Scientist: The target is a TonB C-terminal domain-containing protein from Xanthomonadaceae.

Target sequence: MPAAVSTARAAFVAGVLALCGLATPGAGRADDALEARYRMALHQAVQSQWRKPDIAGDVRCRVLVRQLPGGDVVSVEPVLECGFDASARQSLLEAVYRASPLPYAGFERVFERQLVITFTSGAP

Starting minibinder: SAIDVMIEIFERLRDNPNVKELEFPYFGGDEELERVYQSTMQLYAEGRIEEAIRILKAVRARRAQ

Co-folded model of the target and the binder:
Amino acid sequence: MPAAVSTARAAFVAGVLALCGLATPGAGRADDALEARYRMALHQAVQSQWRKPDIAGDVRCRVLVRQLPGGDVVSVEPVLECGFDASARQSLLEAVYRASPLPYAGFERVFERQLVITFTSGAP
Amino acid sequence: SAIDVMIEIFERLRDNPNVKELEFPYFGGDEELERVYQSTMQLYAEGRIEEAIRILKAVRARRAQ
Repeated sequence: MPAAVSTARAAFVAGVLALCGLATPGAGRADDALEARYRMALHQAVQSQWRKPDIAGDVRCRVLVRQLPGGDVVSVEPVLECGFDASARQSLLEAVYRASPLPYAGFERVFERQLVITFTSGAP
Repeated sequence: SAIDVMIEIFERLRDNPNVKELEFPYFGGDEELERVYQSTMQLYAEGRIEEAIRILKAVRARRAQ
């Protein structure tokens, strides 16, 4: 009598490993650190191009910077408050244009097409 | 003064961390303040903004002597 060989099929166990990696609190803090580094890089880029005019008094100048992805500056315009004299204001605008392309590589997650930047001078 | 402006900027960042306006101090070529600003901005990037403010205040006090 031939013996029937019954092969037990291995039950396909669909892994129930639903990884609960939804909450990434570290990602939010990493973005905060990245934002701070972006601020640093933007400031250094403009400052390094600015020929350091004499700016008297406690004055501020607010500018709107428009840029493309990649950091190419499209426009820089004073907006609302700018207490710099005409020469200092122009030198600031020129410094921003000279700093183009602004920092971009590594900052894509915090990149802004429009930057509102205020430069503040204090009396000596 | 430039150091007072730097302190005010960091205090505003501490008190209003979600503001999108970028506020940059103008140093007028003061090399010490440039170095101090770079190191305190690094501390800020590390989440250590109170330490950055303390350092700036210590620098201000030293420069007033």

Colleague: Every structure and effect here comes from a prediction model, and none has been confirmed by experiment.

Scientist: What do the binder substitutions S1Q and Y26L do?

Colleague: The mutant is predicted to bind much more tightly and becomes the running best. On the binder's strand, Y26 lay against target W50, P53, I55 and S121. Leucine keeps W50 and reaches target F84 and F119, perhaps fitting that aromatic patch better. Binder F27 gains a backbone hydrogen bond to target Q47, while position 1 loses one to target A123. Neither substitution can be credited alone.

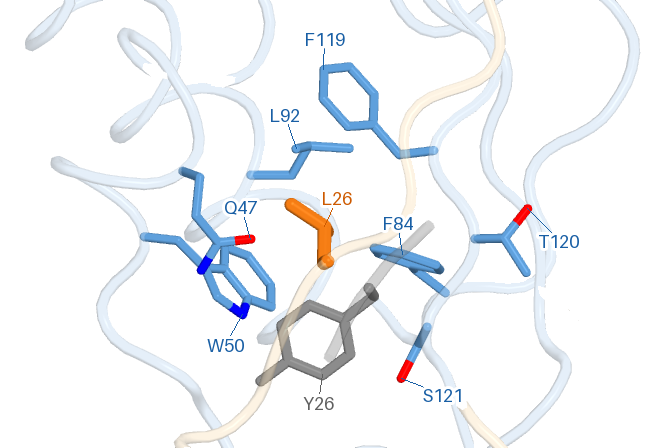
Y26L near target W50, F84 and F119, with the old side chain gray, the new one orange and target residues blue. Each close-up shows one of several predicted models, with close polar atoms joined by dashes; the description keeps to bonds found in a majority of the models.

Scientist: Building on that, what about F27V with Y37F?

Colleague: The calculation strongly disfavors it. Binder F27, in a loop, and Y37, in the second helix, both rested on target H43, and neither replacement does. Valine keeps the backbone bond to target Q47, so uncovering the histidine is the likely cost.

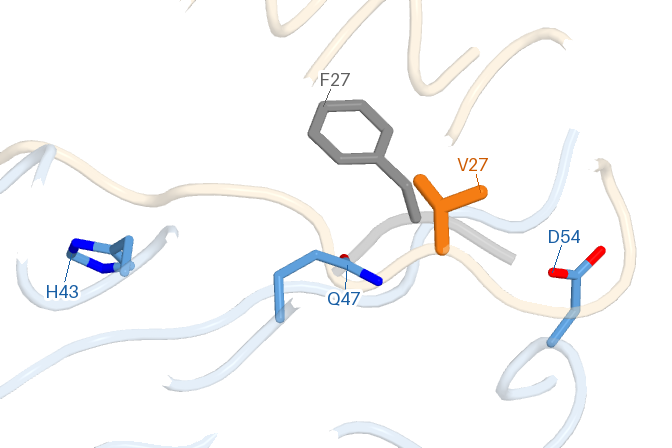
F27V beside target H43 and Q47.

Scientist: And F24I, Q38F and E46Q together?

Colleague: The predicted effect is strongly negative. F38 settles against target M40 and Q44, and position 46 still has no lasting contact. On the strand, however, I24 loses target L42 and binder L26 loses target F84 and F119. Poorer strand packing may outweigh the helix's gain.

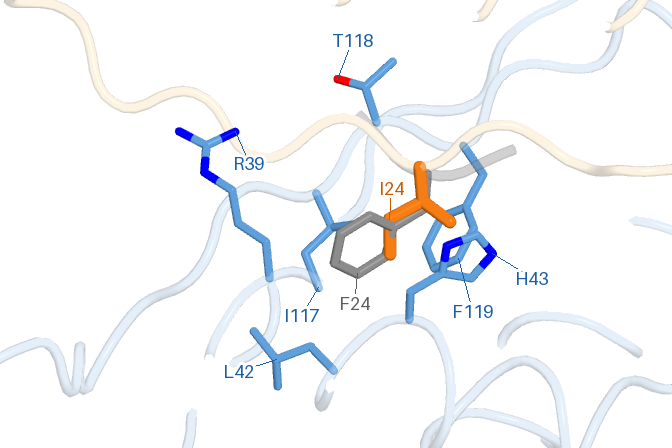
F24I among target L42, H43, I117 and F119.

Scientist: How does L22W with Y37H fare?

Colleague: It is far inferior by the score. In the loop before the strand, tryptophan adds contacts with target E35, Y38 and L42, while H37 hydrogen-bonds to target H43. But position 22 loses its backbone bond to target V116, suggesting that the bulky ring disturbs strand pairing.

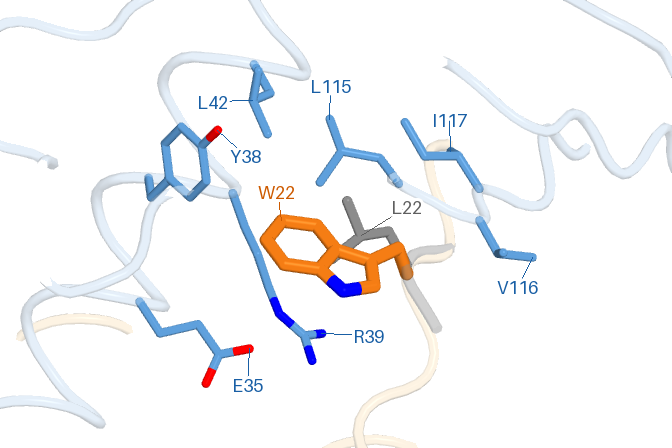
L22W near target E35, Y38, L42 and V116.

Scientist: What happens with E23K, Y37F and M41Q?

Colleague: They are predicted to diminish binding sharply, leaving no reliable placement for the binder. Its M41 lay against target R39 and M40, its Y37 against target H43, and its E23 only grazed target T118. Swapping methionine for polar glutamine could weaken the helix's packing, though the causes cannot be separated.

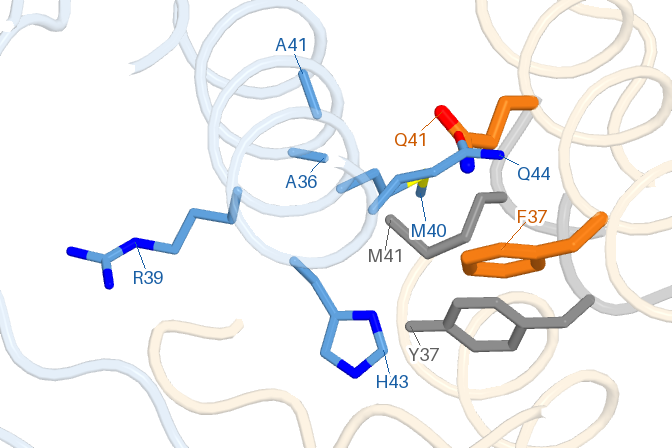
M41Q and Y37F near target R39, M40 and H43.

Scientist: What about K20E with Q38R?

Colleague: This mutant is predicted to bind much more weakly, and its pose is uncertain. In the running best, loop residue K20 only brushes target E35 and R39, and binder Q38 brushes target M40 and Q44. Both substitutions alter charge, but such light contacts don't explain the loss.

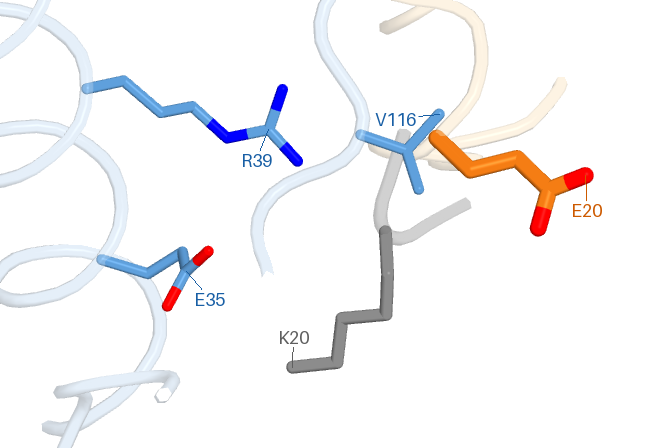
K20E, laid onto the earlier design's pose, near target E35 and R39.

Scientist: And G28H with A45R?

Colleague: That pair is heavily disfavored by the calculation, again without a dependable pose. Binder G28 sat in a loop near target K52, and binder A45 faced target A33, A36 and R37 from the second helix. Either site may lack room for a large side chain.

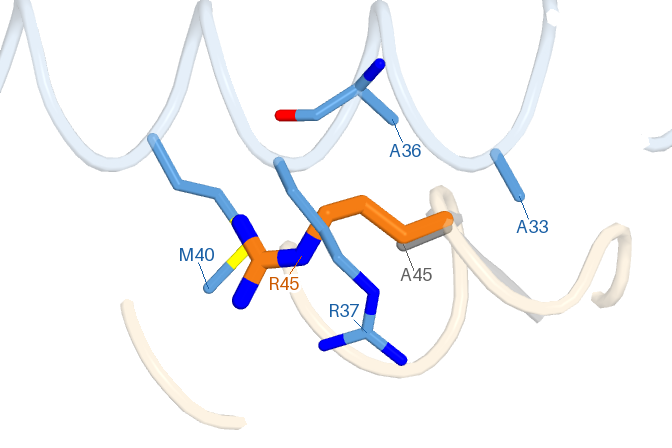
A45R, placed on the earlier design's pose, near target A33, A36 and R37.

Scientist: Suppose F24I is combined with L26Y, restoring the tyrosine?

Colleague: The predicted effect is negative. I24 trades target L42 for V46. Y26 bonds to the backbone of target P53 but leaves F84 and F119, and the binder's backbone bonds to target H43 and Q47 disappear. This is consistent with leucine seating the strand better.

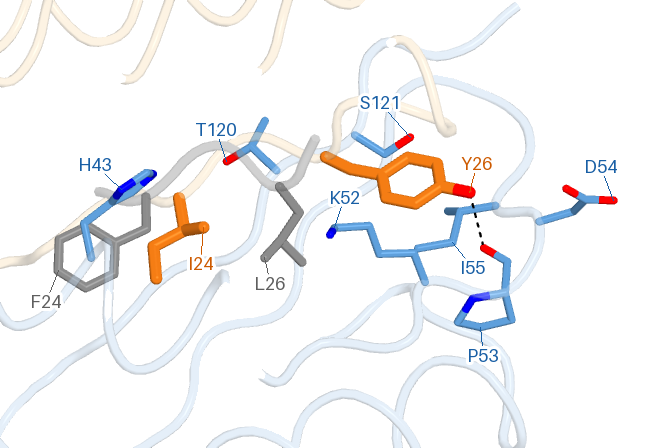
F24I and L26Y with target H43, K52, P53 and I55.

Scientist: What do Q38F and A45G do?

Colleague: They are predicted to boost binding, and both enter the running best. Where glutamine made only glancing contact, F38 lies against target M40, H43 and Q44. G45 forms a backbone hydrogen bond with target A33. Plausibly, the ring fills a gap while losing the methyl group lets the helices approach.

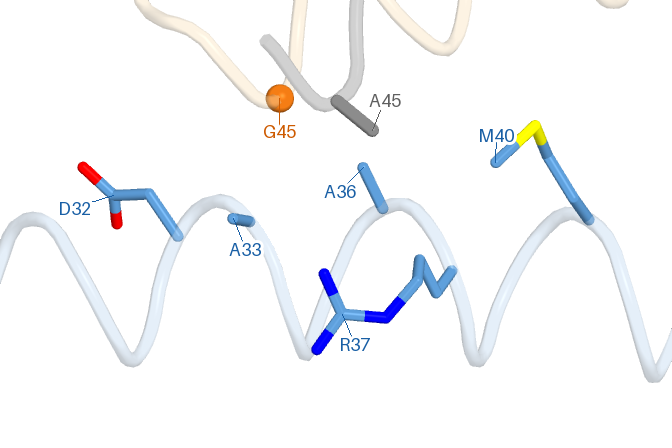
A45G opposite target A33, A36 and R37.

Scientist: On that background, what about F24I, E46Q and I55R?

Colleague: The mutant is superior by the score and becomes the running best. The pose shifts, sliding the strand pairing by two residues. I24 now bonds to the backbone of target V116 and T118, with its side chain against R39, L42 and H43. Binder L26 takes over the pairing with target T118 and T120, and binder E8 gains a salt bridge to target R60. Q46 keeps a backbone bond to target R29, while position 55, in the third helix, still makes no stable contact. F24I and E46Q appeared in a disfavored mutant earlier, so their effect may depend on the surrounding sequence.

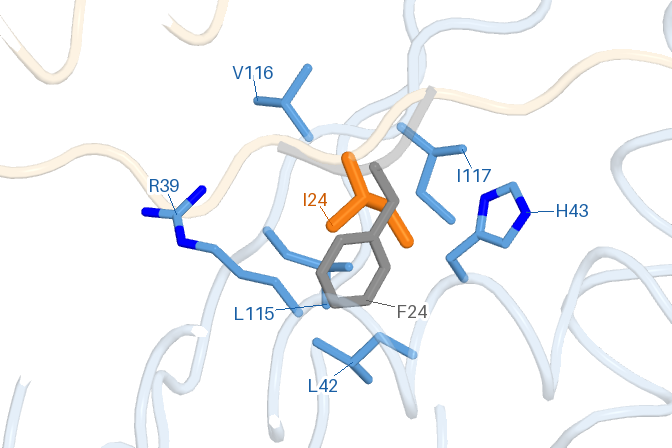
F24I, with the old binder laid onto the new pose, near target R39, L42 and H43.

Scientist: How does Q1V with G45A compare?

Colleague: It is predicted to bind more weakly. At the binder's tip, valine keeps the backbone bond to target D58 and adds packing on D58, R60 and T120. A45 meets target A33, but binder Q42 loses target M40. The restored methyl group may hold the helices apart.

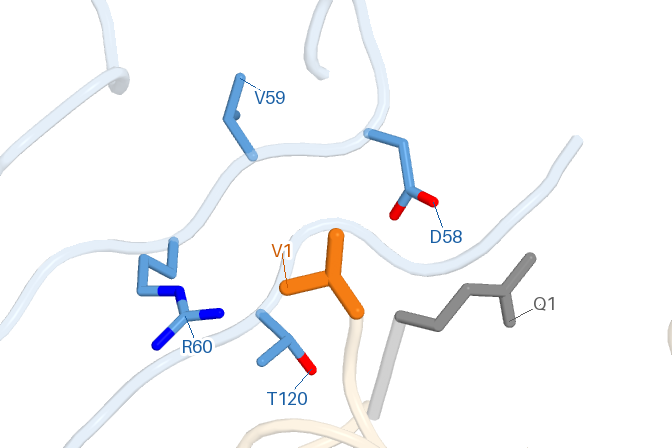
Q1V near target D58, R60 and T120.

Scientist: And Q1V with L26F?

Colleague: Here the predicted effect is large and negative. V1 makes the same contacts as in the previous mutant. F26 keeps leucine's contacts with target V46, Q47, I117 and F119 and adds H43 and W50, but binder F27 loses its backbone bond to target Q47. The larger ring may displace the adjoining loop.

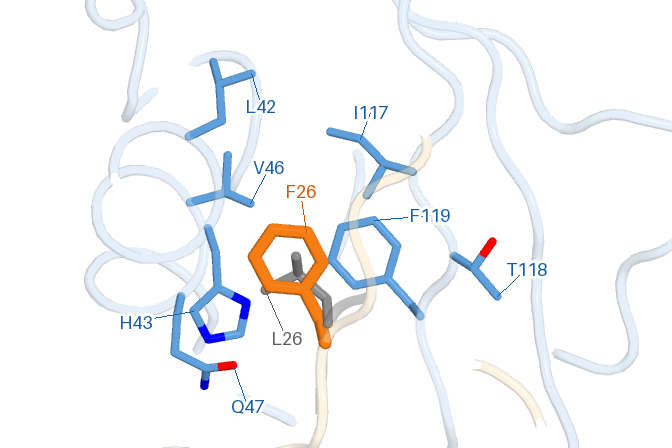
L26F among target V46, Q47, I117 and F119.

Scientist: What comes of A2Q with F27H?

Colleague: The calculation strongly disfavors it and cannot place the binder with confidence. Binder A2, in the first helix, hardly reached target T120, whereas F27 covered target H43. A more polar histidine may substitute poorly for that phenyl ring, in keeping with the earlier valine mutant.

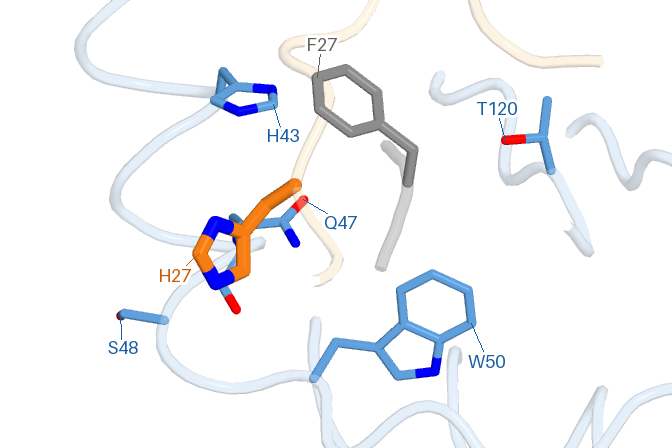
F27H, overlaid on the earlier design's pose, beside target H43 and Q47.

Scientist: What about D4F, K20E and E34N?

Colleague: That mutant is far inferior by the score, with no trustworthy pose. In the running best, binder K20 now forms salt bridges with target D32 and E35, which would probably repel glutamate. Binder E34, in the second helix, hydrogen-bonds to target H43, while binder D4 only skims target R60. K20E also appeared in a disfavored mutant before the shift, so these bridges may not be the whole explanation.

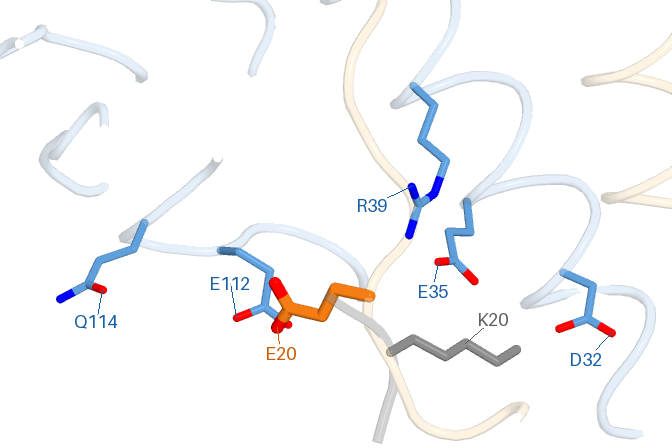
K20E, laid onto the earlier design's pose, near target D32, E35 and R39.

Scientist: And I24T with G47I?

Colleague: Binding is predicted to diminish greatly, and the arrangement is unresolved. Threonine offers less hydrophobic surface than isoleucine to target R39, L42 and H43. Binder G47 scarcely meets target R29, but its loop may need glycine's backbone freedom.

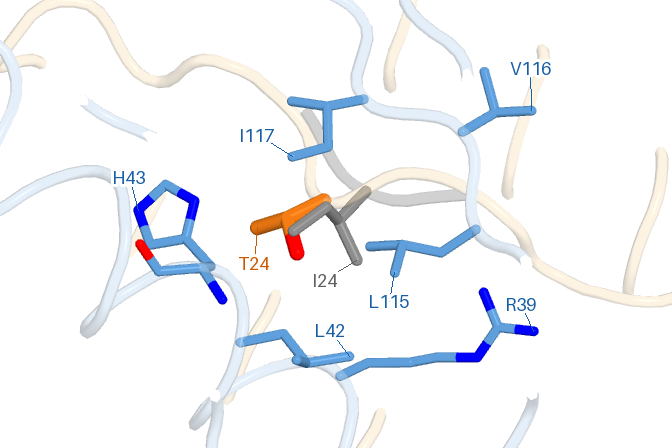
I24T, placed on the earlier design's pose, near target R39, L42 and H43.

Scientist: How about E21D, L26Y and F38Q?

Colleague: They are strongly disfavored by the calculation, which finds no convincing pose. Binder loop residue E21 bonded to target R39 through its backbone, as aspartate also could. Likelier costs are tyrosine's bulk in the site that held L26 and the removal of the ring covering target M40, H43 and Q44.

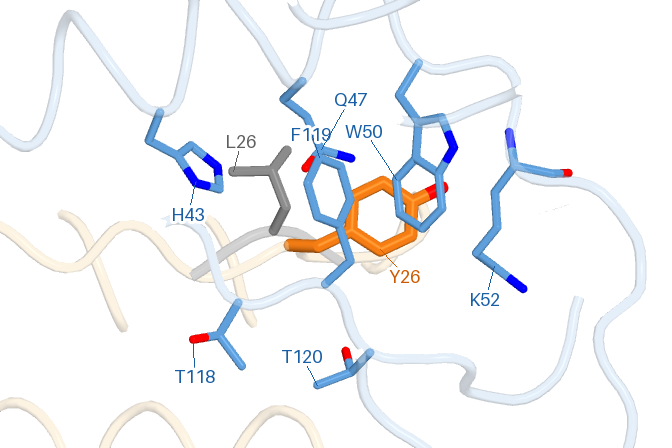
L26Y, overlaid on the earlier design's pose, near target Q47, W50 and F119.

Scientist: What do F38M and Q46M do?

Colleague: The mutant is predicted to bind far more weakly. M38 touches the same target residues as phenylalanine, though a flexible chain may cover them less well. M46 loses the backbone bond to target R29, and binder K20 loses its bridge to target D32, so the cost may be spread across the interface.

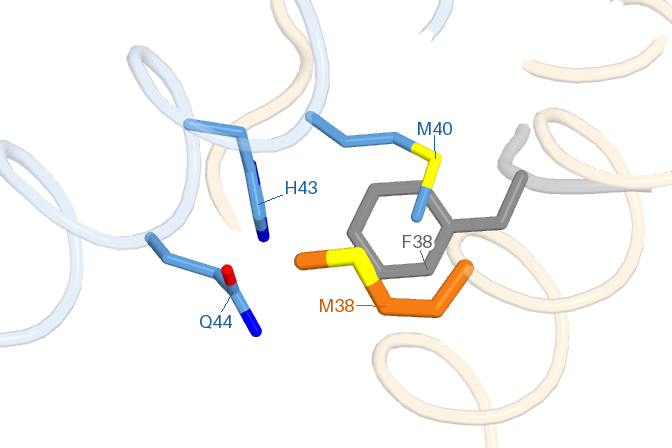
F38M against target M40, H43 and Q44.

Scientist: And E8Q, L26R and Y44Q?

Colleague: The predicted effect is strongly negative, and the new contacts cannot be read reliably. E8Q removes the charge that paired with target R60, and Y44Q removes the ring that lay on target E35. L26R introduces a charge where leucine met hydrophobic target V46, I117 and F119. Any of these could contribute.

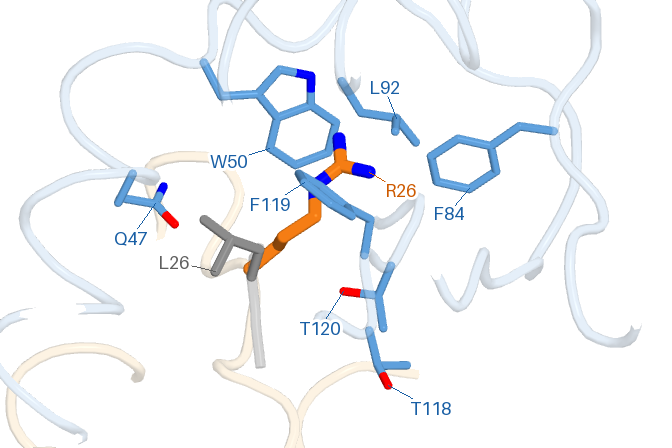
L26R, laid onto the earlier design's pose, near target W50, F84 and F119.

Scientist: What about Q1V with P25E?

Colleague: It is inferior by the score. V1 adds packing on target D58 and T120. On the strand, E25 keeps proline's backbone bond to target H43 and adds a hydrogen bond to target T120. However, binder Y44 moves its packing from target E35 to A36, and binder Q46 loses its bond to target R29. Those changes, or losing proline's rigidity, may offset the gains.

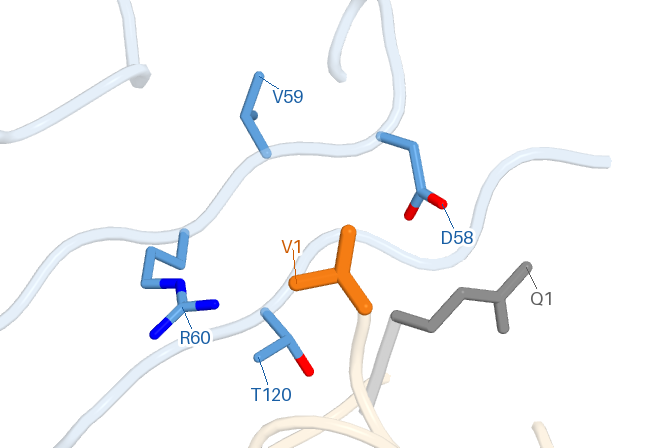
Q1V beside target D58, V59 and T120.

Scientist: Which design is best overall?

Colleague: The one carrying S1Q, F24I, Y26L, Q38F, A45G, E46Q and I55R. It is predicted to bind much more tightly than the start, with a confidently modelled interface.

Final sequence: QAIDVMIEIFERLRDNPNVKELEIPLFGGDEELERVYFSTMQLYGQGRIEEAIRRLKAVRARRAQ

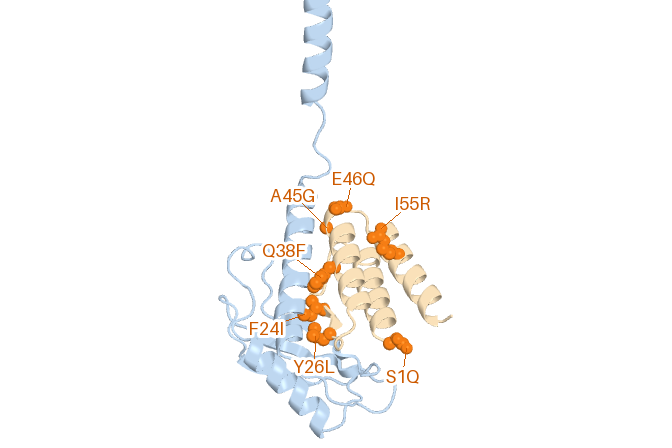
The whole final complex, with the target pale blue, the binder pale orange and side chains that differ from the start as orange spheres.

Scientist: So what does this target want from a binder?

Colleague: The predictions favor backbone pairing of binder positions 22, 24 and 26 with target V116, T118 and T120, with aliphatic side chains tucked between the target's strand and helix. They favor aromatics at binder 27, 37 and 38 around target H43, methionine at 41 against target M40, and glycine at 45 where the helices meet. At the edges, binder E8 complements target R60, and binder K20 complements target D32 and E35.

Because the substitutions came in groups, each preference is an inference. The predictions argue against aromatic or charged residues at binder 26, tryptophan at 22, polar replacements at 24, 27 or 41, an acid at 20, and bulk at 45. They also disfavor gaining side-chain contacts at the expense of the backbone bonds along the binder's strand and its neighboring loops, as the mutants with L22W and L26F suggest.